Interviewer: How does a small helical binder grip a surface that mixes greasy side chains with polar loops, whose hydrogen bonds to water need replacing once they are covered? That is the problem at this site on dihydrofolate reductase from Erysipelothrix sp.

The target is: MLHLIVAMSKQGAIGLDGKLPWHHSGDLKHFKEVTWNQKVLMGRKTLAKLPRVLPNREIYCVTRQKDVSLPSGQEVTIINDFEGFCQQHQHSDDLFYIAGGASIYQVALPYVSEMIVSVINYDQEADTFFPSFIQEGFRLSRREKKEDFEILYYRR

The starting minibinder, 65 residues long, is: ETIFEKVVKTEEFKEFFKKNLGSDPSNFSEESILKKIQKLSLKQQIELFKKFPQLEIYYELFINQ

The predicted pose of the binder on its target:
Amino acid sequence: MLHLIVAMSKQGAIGLDGKLPWHHSGDLKHFKEVTWNQKVLMGRKTLAKLPRVLPNREIYCVTRQKDVSLPSGQEVTIINDFEGFCQQHQHSDDLFYIAGGASIYQVALPYVSEMIVSVINYDQEADTFFPSFIQEGFRLSRREKKEDFEILYYRR
Amino acid sequence: ETIFEKVVKTEEFKEFFKKNLGSDPSNFSEESILKKIQKLSLKQQIELFKKFPQLEIYYELFINQ
């Protein structure tokens, strides 16, 4: 079973110059709470930018490389065939959280059963956007309003 | 000026809107534009959001108020 977790602006922005364009403590807390003791998948470039290890999570690194050494010292399980992985686990009893970046979301989206979308109040420049998902047939199941951001839960 | 406001002023968006909805969006409010997008067929919405992905979450927030 594949779930997706993402933070974006109201216009779907997820990046600028290879980084998140914001720092948002409420969303970071939400991400930690959702992913605690879960299996989390990220692209190698996203993982390489993390300043520290993500404790109490099983981290899967999507990469074409056979070996990975991350600056943080984060231990990872390597996935070399990510679409094959998605096909294998789409209906499995194991739960995986797809946590980016943009190319990872694009490959995973056809296989994801739930999306957890944080909507951050950000109106400035961006160069990377979440892929269009209208044709995937997701329906909003829950909307959670926080003090300074919203969380949209999509299901199909 | 938001990204939504910038996108709806582009010639590419105006051409799409005229072709599929028969009117010029230039003097429509944001709400009016979103209501007209809601009336598009699914095929037309797929085409719209592939061309202008910046609009999709904004539209989702509108229809799920």

Designer: All structures and outcomes here are computed, so real binding may differ. At the start, the binder's fifth helix does most of the touching. Its E56 hydrogen-bonds to target S132 and the backbone of F133 and I134, its I57 rests against target M8, K10, V119 and F133, and its Y58 pairs backbones with target K10.

Interviewer: I need a binder at least as good as that. Does L to W at position 42 clear the bar?

Designer: No, it is predicted to fall short. Binder L42 only grazes target I134, and with tryptophan no reliable complex emerges. The large ring may not fit there, so leucine stays.

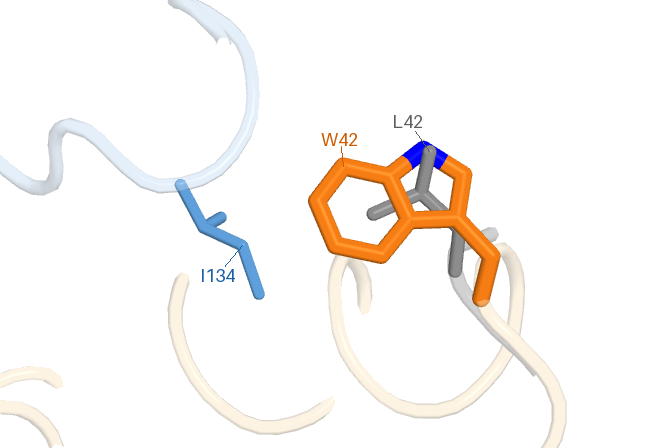
L to W at position 42 beside target I134, with the old side chain gray, the new one orange and the target blue. Only one of the repeated predictions is pictured each time, with dashes for its possible hydrogen bonds; some don't hold up in repeat predictions, and the text doesn't count them.

Interviewer: Suppose we have E to Q at position 1, K to R at 6, I to L at 57 and E to N at 60. Is it a poorer binder?

Designer: No, a better one in the prediction, and it becomes the working design. Binder Q1 and R6 now brush target D123 and Q124, respectively. L57 keeps target M8 and K10 but gives up V119 and F133, while N60 retains the hydrogen bond to target Y154. No single mutation can take the credit.

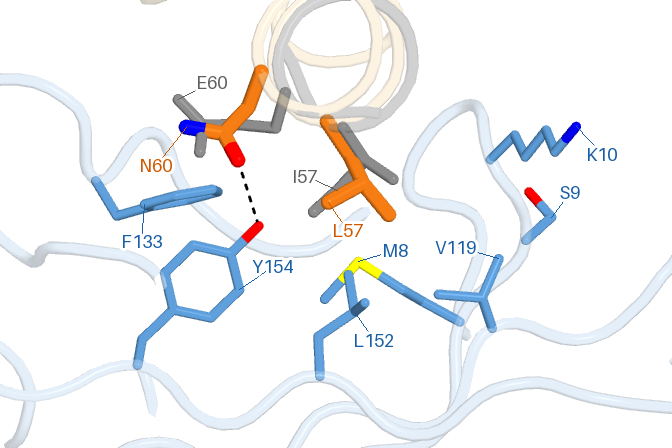
I to L at position 57 and E to N at 60, near target M8, K10, F133 and Y154.

Interviewer: If we make I to F at position 3, F to L at 49, P to E at 53 and N to V at 60, do we lose affinity?

Designer: Yes, predicted affinity falls sharply. The candidate has no dependable placement. It alters binder I3, which lies on target Q11 and F129, and binder F49, which covers target I134. It also puts a charge near target F130 and removes the side chain bonded to target Y154. Any of these could hurt.

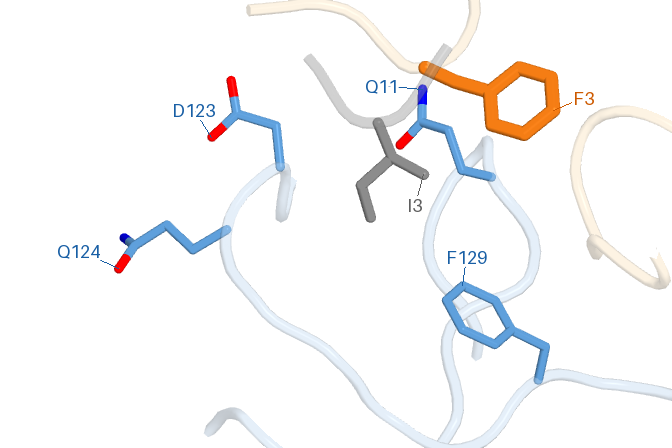
I to F at position 3, overlaid on the earlier pose, near target Q11 and F129.

Interviewer: Would it bind better or worse after T to R at position 2 and Q to L at 45?

Designer: Better, as modelled, and both carry forward. Binder L45 settles against target I134, which glutamine only skimmed, plausibly because leucine matches that nonpolar surface. R2 lightly touches target Q11 and D123. Elsewhere, binder I3 and F4 gain backbone hydrogen bonds to Q11, while N60 and L61 let go of target Y154 and L152, respectively.

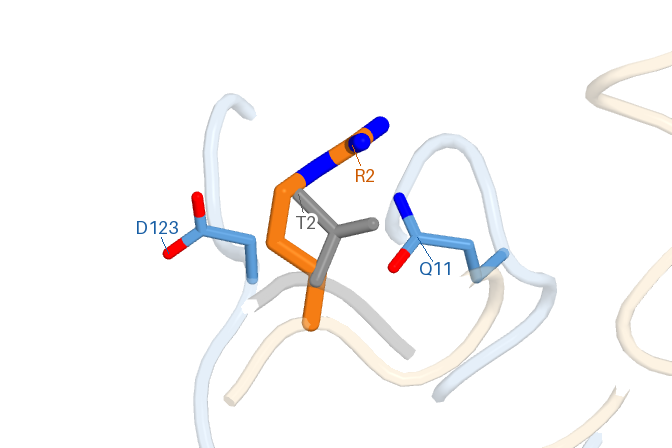
T to R at position 2, beside target Q11 and D123.

Interviewer: How would E to L at position 56 and N to F at 64 change the interaction?

Designer: They are expected to weaken it greatly, leaving no credible bound arrangement. Leucine cannot accept the hydrogen bonds that binder E56 takes from the target's S132 to I134 stretch. That is a likely cause, though binder N64, with its backbone hydrogen bond to target R143, changes too.

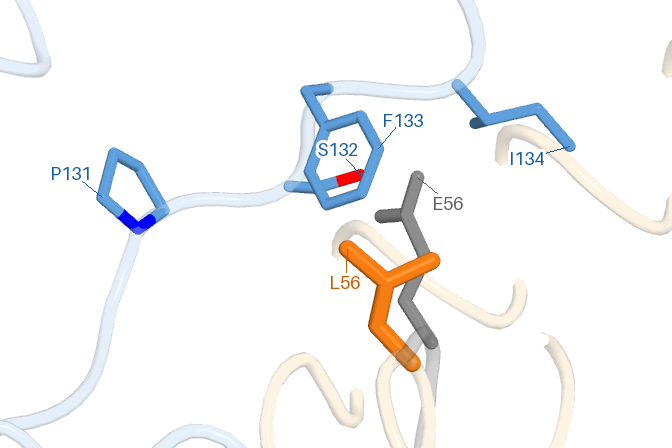
E to L at position 56, overlaid on the earlier pose, near target S132, F133 and I134.

Interviewer: Does P to V at position 53 at least match the working design?

Designer: No, it is predicted to fall far short. Binder P53 only brushes target F130, P131 and S132, yet valine leaves the binding mode unresolved. Such light contacts hardly explain that. Proline restricts the backbone, so it may set the geometry of the fifth helix.

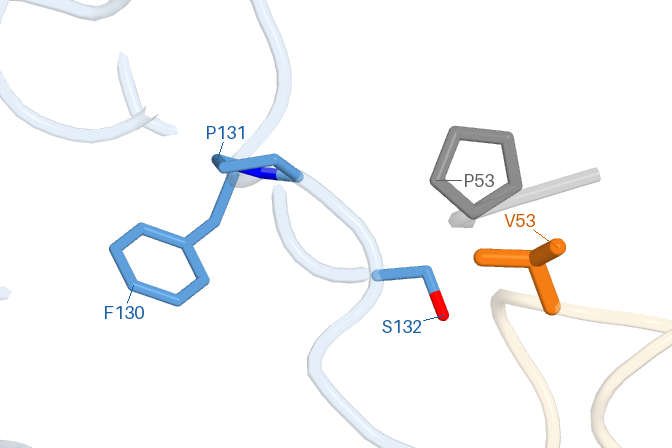
P to V at position 53, beside target F130, P131 and S132.

Interviewer: Suppose we have I to L at position 3, L to E at 42, F to N at 49 and L to S at 57. A poorer binder?

Designer: Yes, far poorer by prediction, with no convincing complex. Binder L42 and F49 both lie on target I134, L57 on target M8 and K10, and I3 on target Q11 and F129. The polar replacements probably strip away hydrophobic cover, but their effects can't be separated from each other or from the mutation at 3.

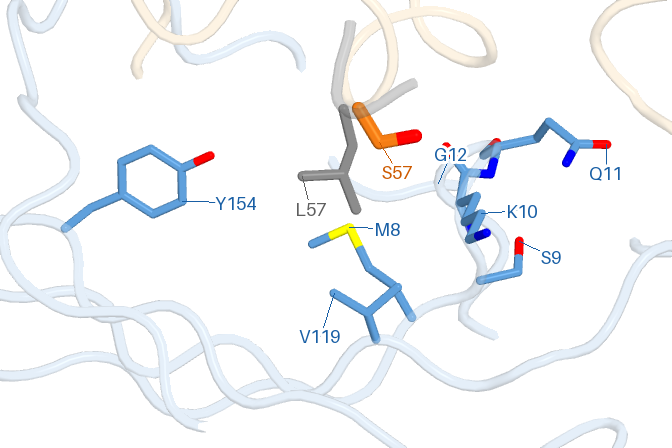
L to S at position 57, overlaid on the earlier pose, near target M8, K10 and V119.

Interviewer: If we make Q to S at position 54, do we lose affinity?

Designer: Yes, computed affinity drops steeply. Binder Q54 lies against target F129, whereas serine contacts target Q11 instead. It seems too short to cover the aromatic ring, and the new contact doesn't compensate.

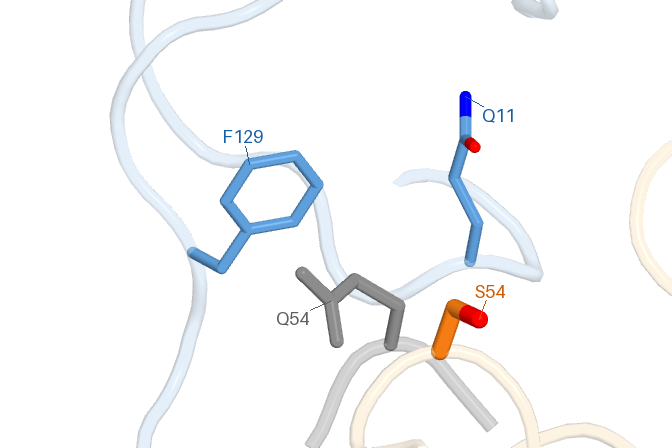
Q to S at position 54, with target Q11 and F129.

Interviewer: Is binding better or worse after L to P at position 57?

Designer: Much worse, the prediction suggests, and the candidate cannot be placed with confidence. Leucine's contact with target M8 and K10 is forfeited. Proline also lacks the amide hydrogen that a helix needs in its interior, so it may distort the segment carrying binder E56 and Y58.

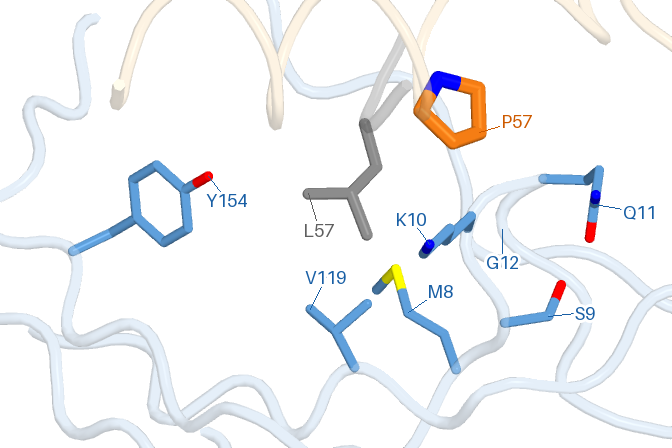
L to P at position 57, near target M8, K10 and V119.

Interviewer: How would F to Y at position 4 and E to N at 56 affect the interaction?

Designer: They are predicted to weaken it severely, with no trustworthy pose. Binder F4 sits on target Q11, where an added hydroxyl may be awkward. Asparagine at 56 is polar but shorter and uncharged, so it may miss the backbone of target F133 and I134. Either could be responsible.

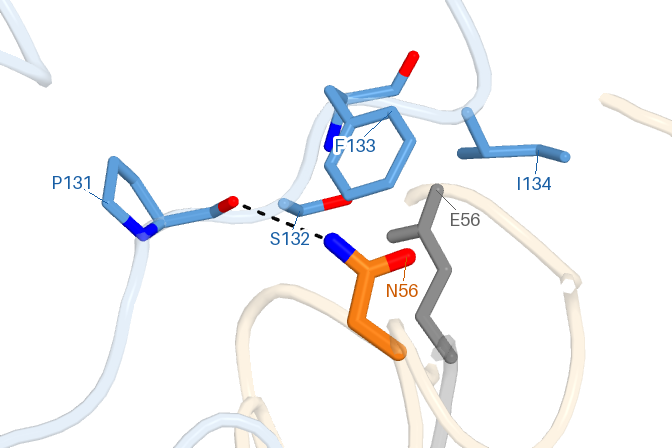
E to N at position 56, beside target S132, F133 and I134.

Interviewer: Does a candidate with F to L at position 4 and L to V at 61 meet the working design's standard?

Designer: No, it is modelled as far worse, and its position on the target is uncertain. Binder F4 contacts target Q11, and L61 rests on target K10. Shrinking both may loosen the hold on that loop or the binder's own core.

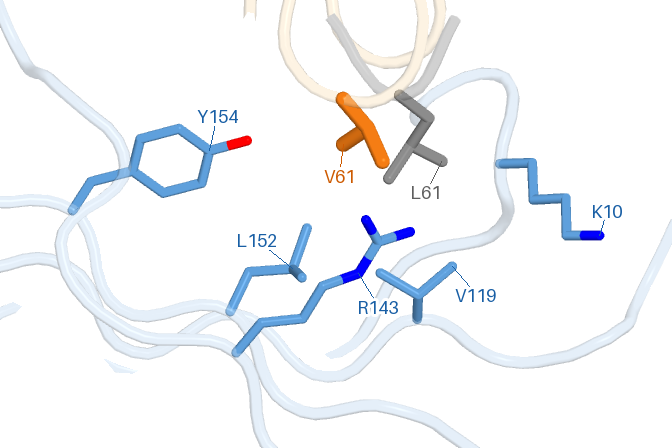
L to V at position 61, near target K10, V119 and L152.

Interviewer: Suppose we have R to L at position 2. Does the binder get poorer?

Designer: No, it is predicted to improve, and this becomes the working design. Where arginine only grazes target Q11 and D123, leucine nestles against target Q124 and makes a backbone hydrogen bond to D123. Binder Q1 also gains hydrogen bonds to Q11 and D123. Leucine's side chain cannot form such bonds, so it probably helps by seating the end of the chain.

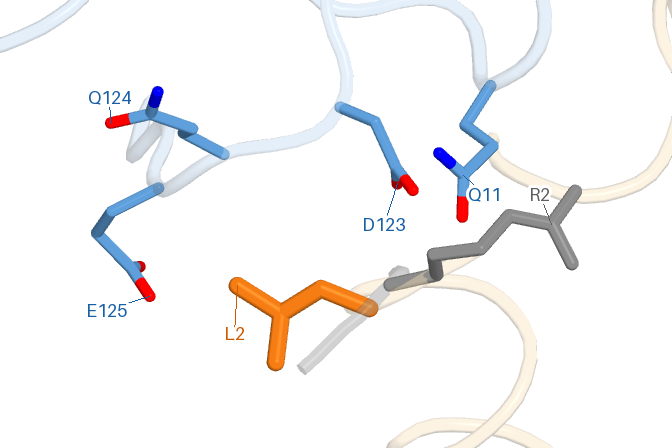
R to L at position 2, with target Q11, D123, Q124 and E125.

Interviewer: Do we lose affinity with T to S at position 10 and P to V at 53?

Designer: Yes, the expected loss is large, with no reliable pose. Binder T10 has no lasting target contact, while P53 now rests on target P131. Valine at 53 is damaging by itself in the earlier candidate, making it the likelier cause.

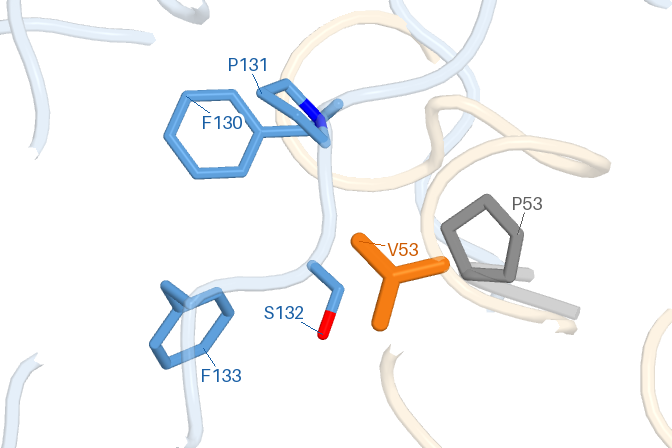
P to V at position 53, overlaid on the earlier pose, near target F130, P131 and S132.

Interviewer: Better or worse after Q to K at position 38?

Designer: Far worse, as computed. Neither side chain steadily touches the target, so direct contacts don't explain it. Binder Q1 and L2 lose their hydrogen bonds to the target, while N60 and L61 regain target Y154 and L152. The added charge may shift the binder indirectly.

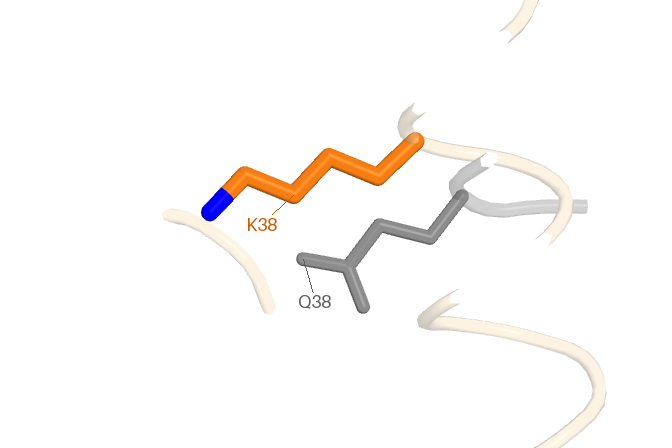
Q to K at position 38, with no target residue close enough to draw.

Interviewer: How would Q to H at position 54 and L to F at 57 change the interaction?

Designer: They are predicted to weaken it a great deal. Binder H54 keeps target F129, and F57 adds target V117, V119 and F133 to M8 and K10. Binder N60 picks up target F133 and Y154, but Q1 and L2 lose their hydrogen bonds. Broader contact along the fifth helix may come at the N terminus's expense.

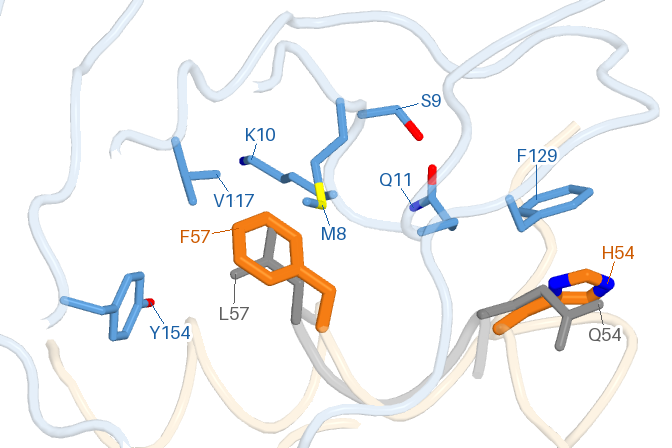
L to F at position 57 and Q to H at 54, near target M8, K10, V117 and F129.

Interviewer: Take L to I at position 2, R to L at 6, K to Q at 50 and L to F at 57. Does that clear the bar?

Designer: No, it misses by a wide predicted margin. Binder F57 again spreads across more of the target, but I2 loses target D123 and Q124, L6 loses the salt bridge to target E125, and Q50 loses a faint touch on target S132. Binder Q1 and I3 shed backbone hydrogen bonds too. The mutations may share the blame.

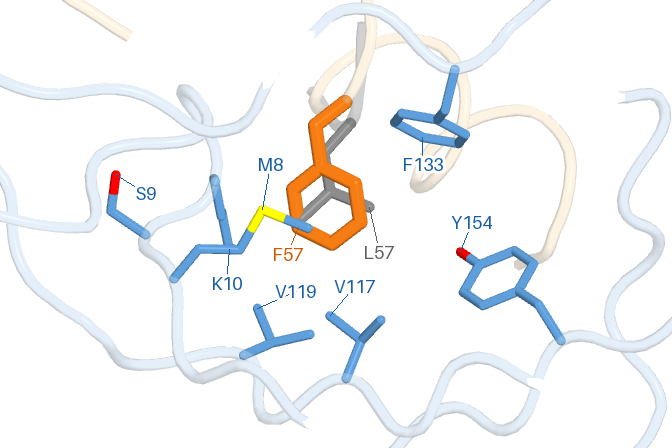
L to F at position 57, near target M8, K10, V117, V119 and F133.

Interviewer: Which design comes out best?

Designer: The working design that gains leucine at position 2: QLIFERVVKTEEFKEFFKKNLGSDPSNFSEESILKKIQKLSLKQLIELFKKFPQLELYYNLFINQ

It carries E to Q at position 1, T to L at 2, K to R at 6, Q to L at 45, I to L at 57 and E to N at 60. Its modelled interface is confident, and it is predicted to be far better than the start.

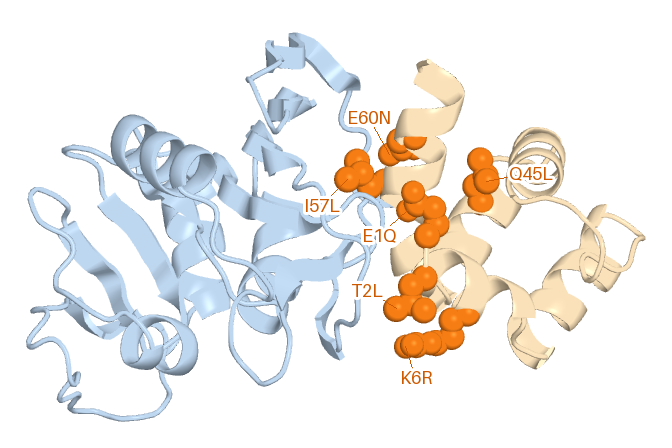
The whole final complex, with the target pale blue, the binder pale orange and side chains that differ from the start as orange spheres.

Interviewer: So what does this target want from a binder?

Designer: The predictions favor an N terminus whose backbone bonds to target Q11 and D123, with binder L2 against target Q124, I3 and F4 against Q11, and R6 paired with target E125. They favor nonpolar side chains at binder 42, 45, 46 and 49 around target I134. On the fifth helix, they favor proline at 53, glutamine at 54 to reach target F129, glutamate at 56 for target S132 and the neighboring backbone, and L57, Y58 and L61 along target K10.

They disfavor tryptophan at binder 42, lysine at 38, valine at 53, serine at 54 and proline at 57. Replacing E56 or putting phenylalanine at 57 also looks risky, though that evidence comes from combined mutations. Extra contact near target Y154 is not predicted to make up for a loosened N terminus.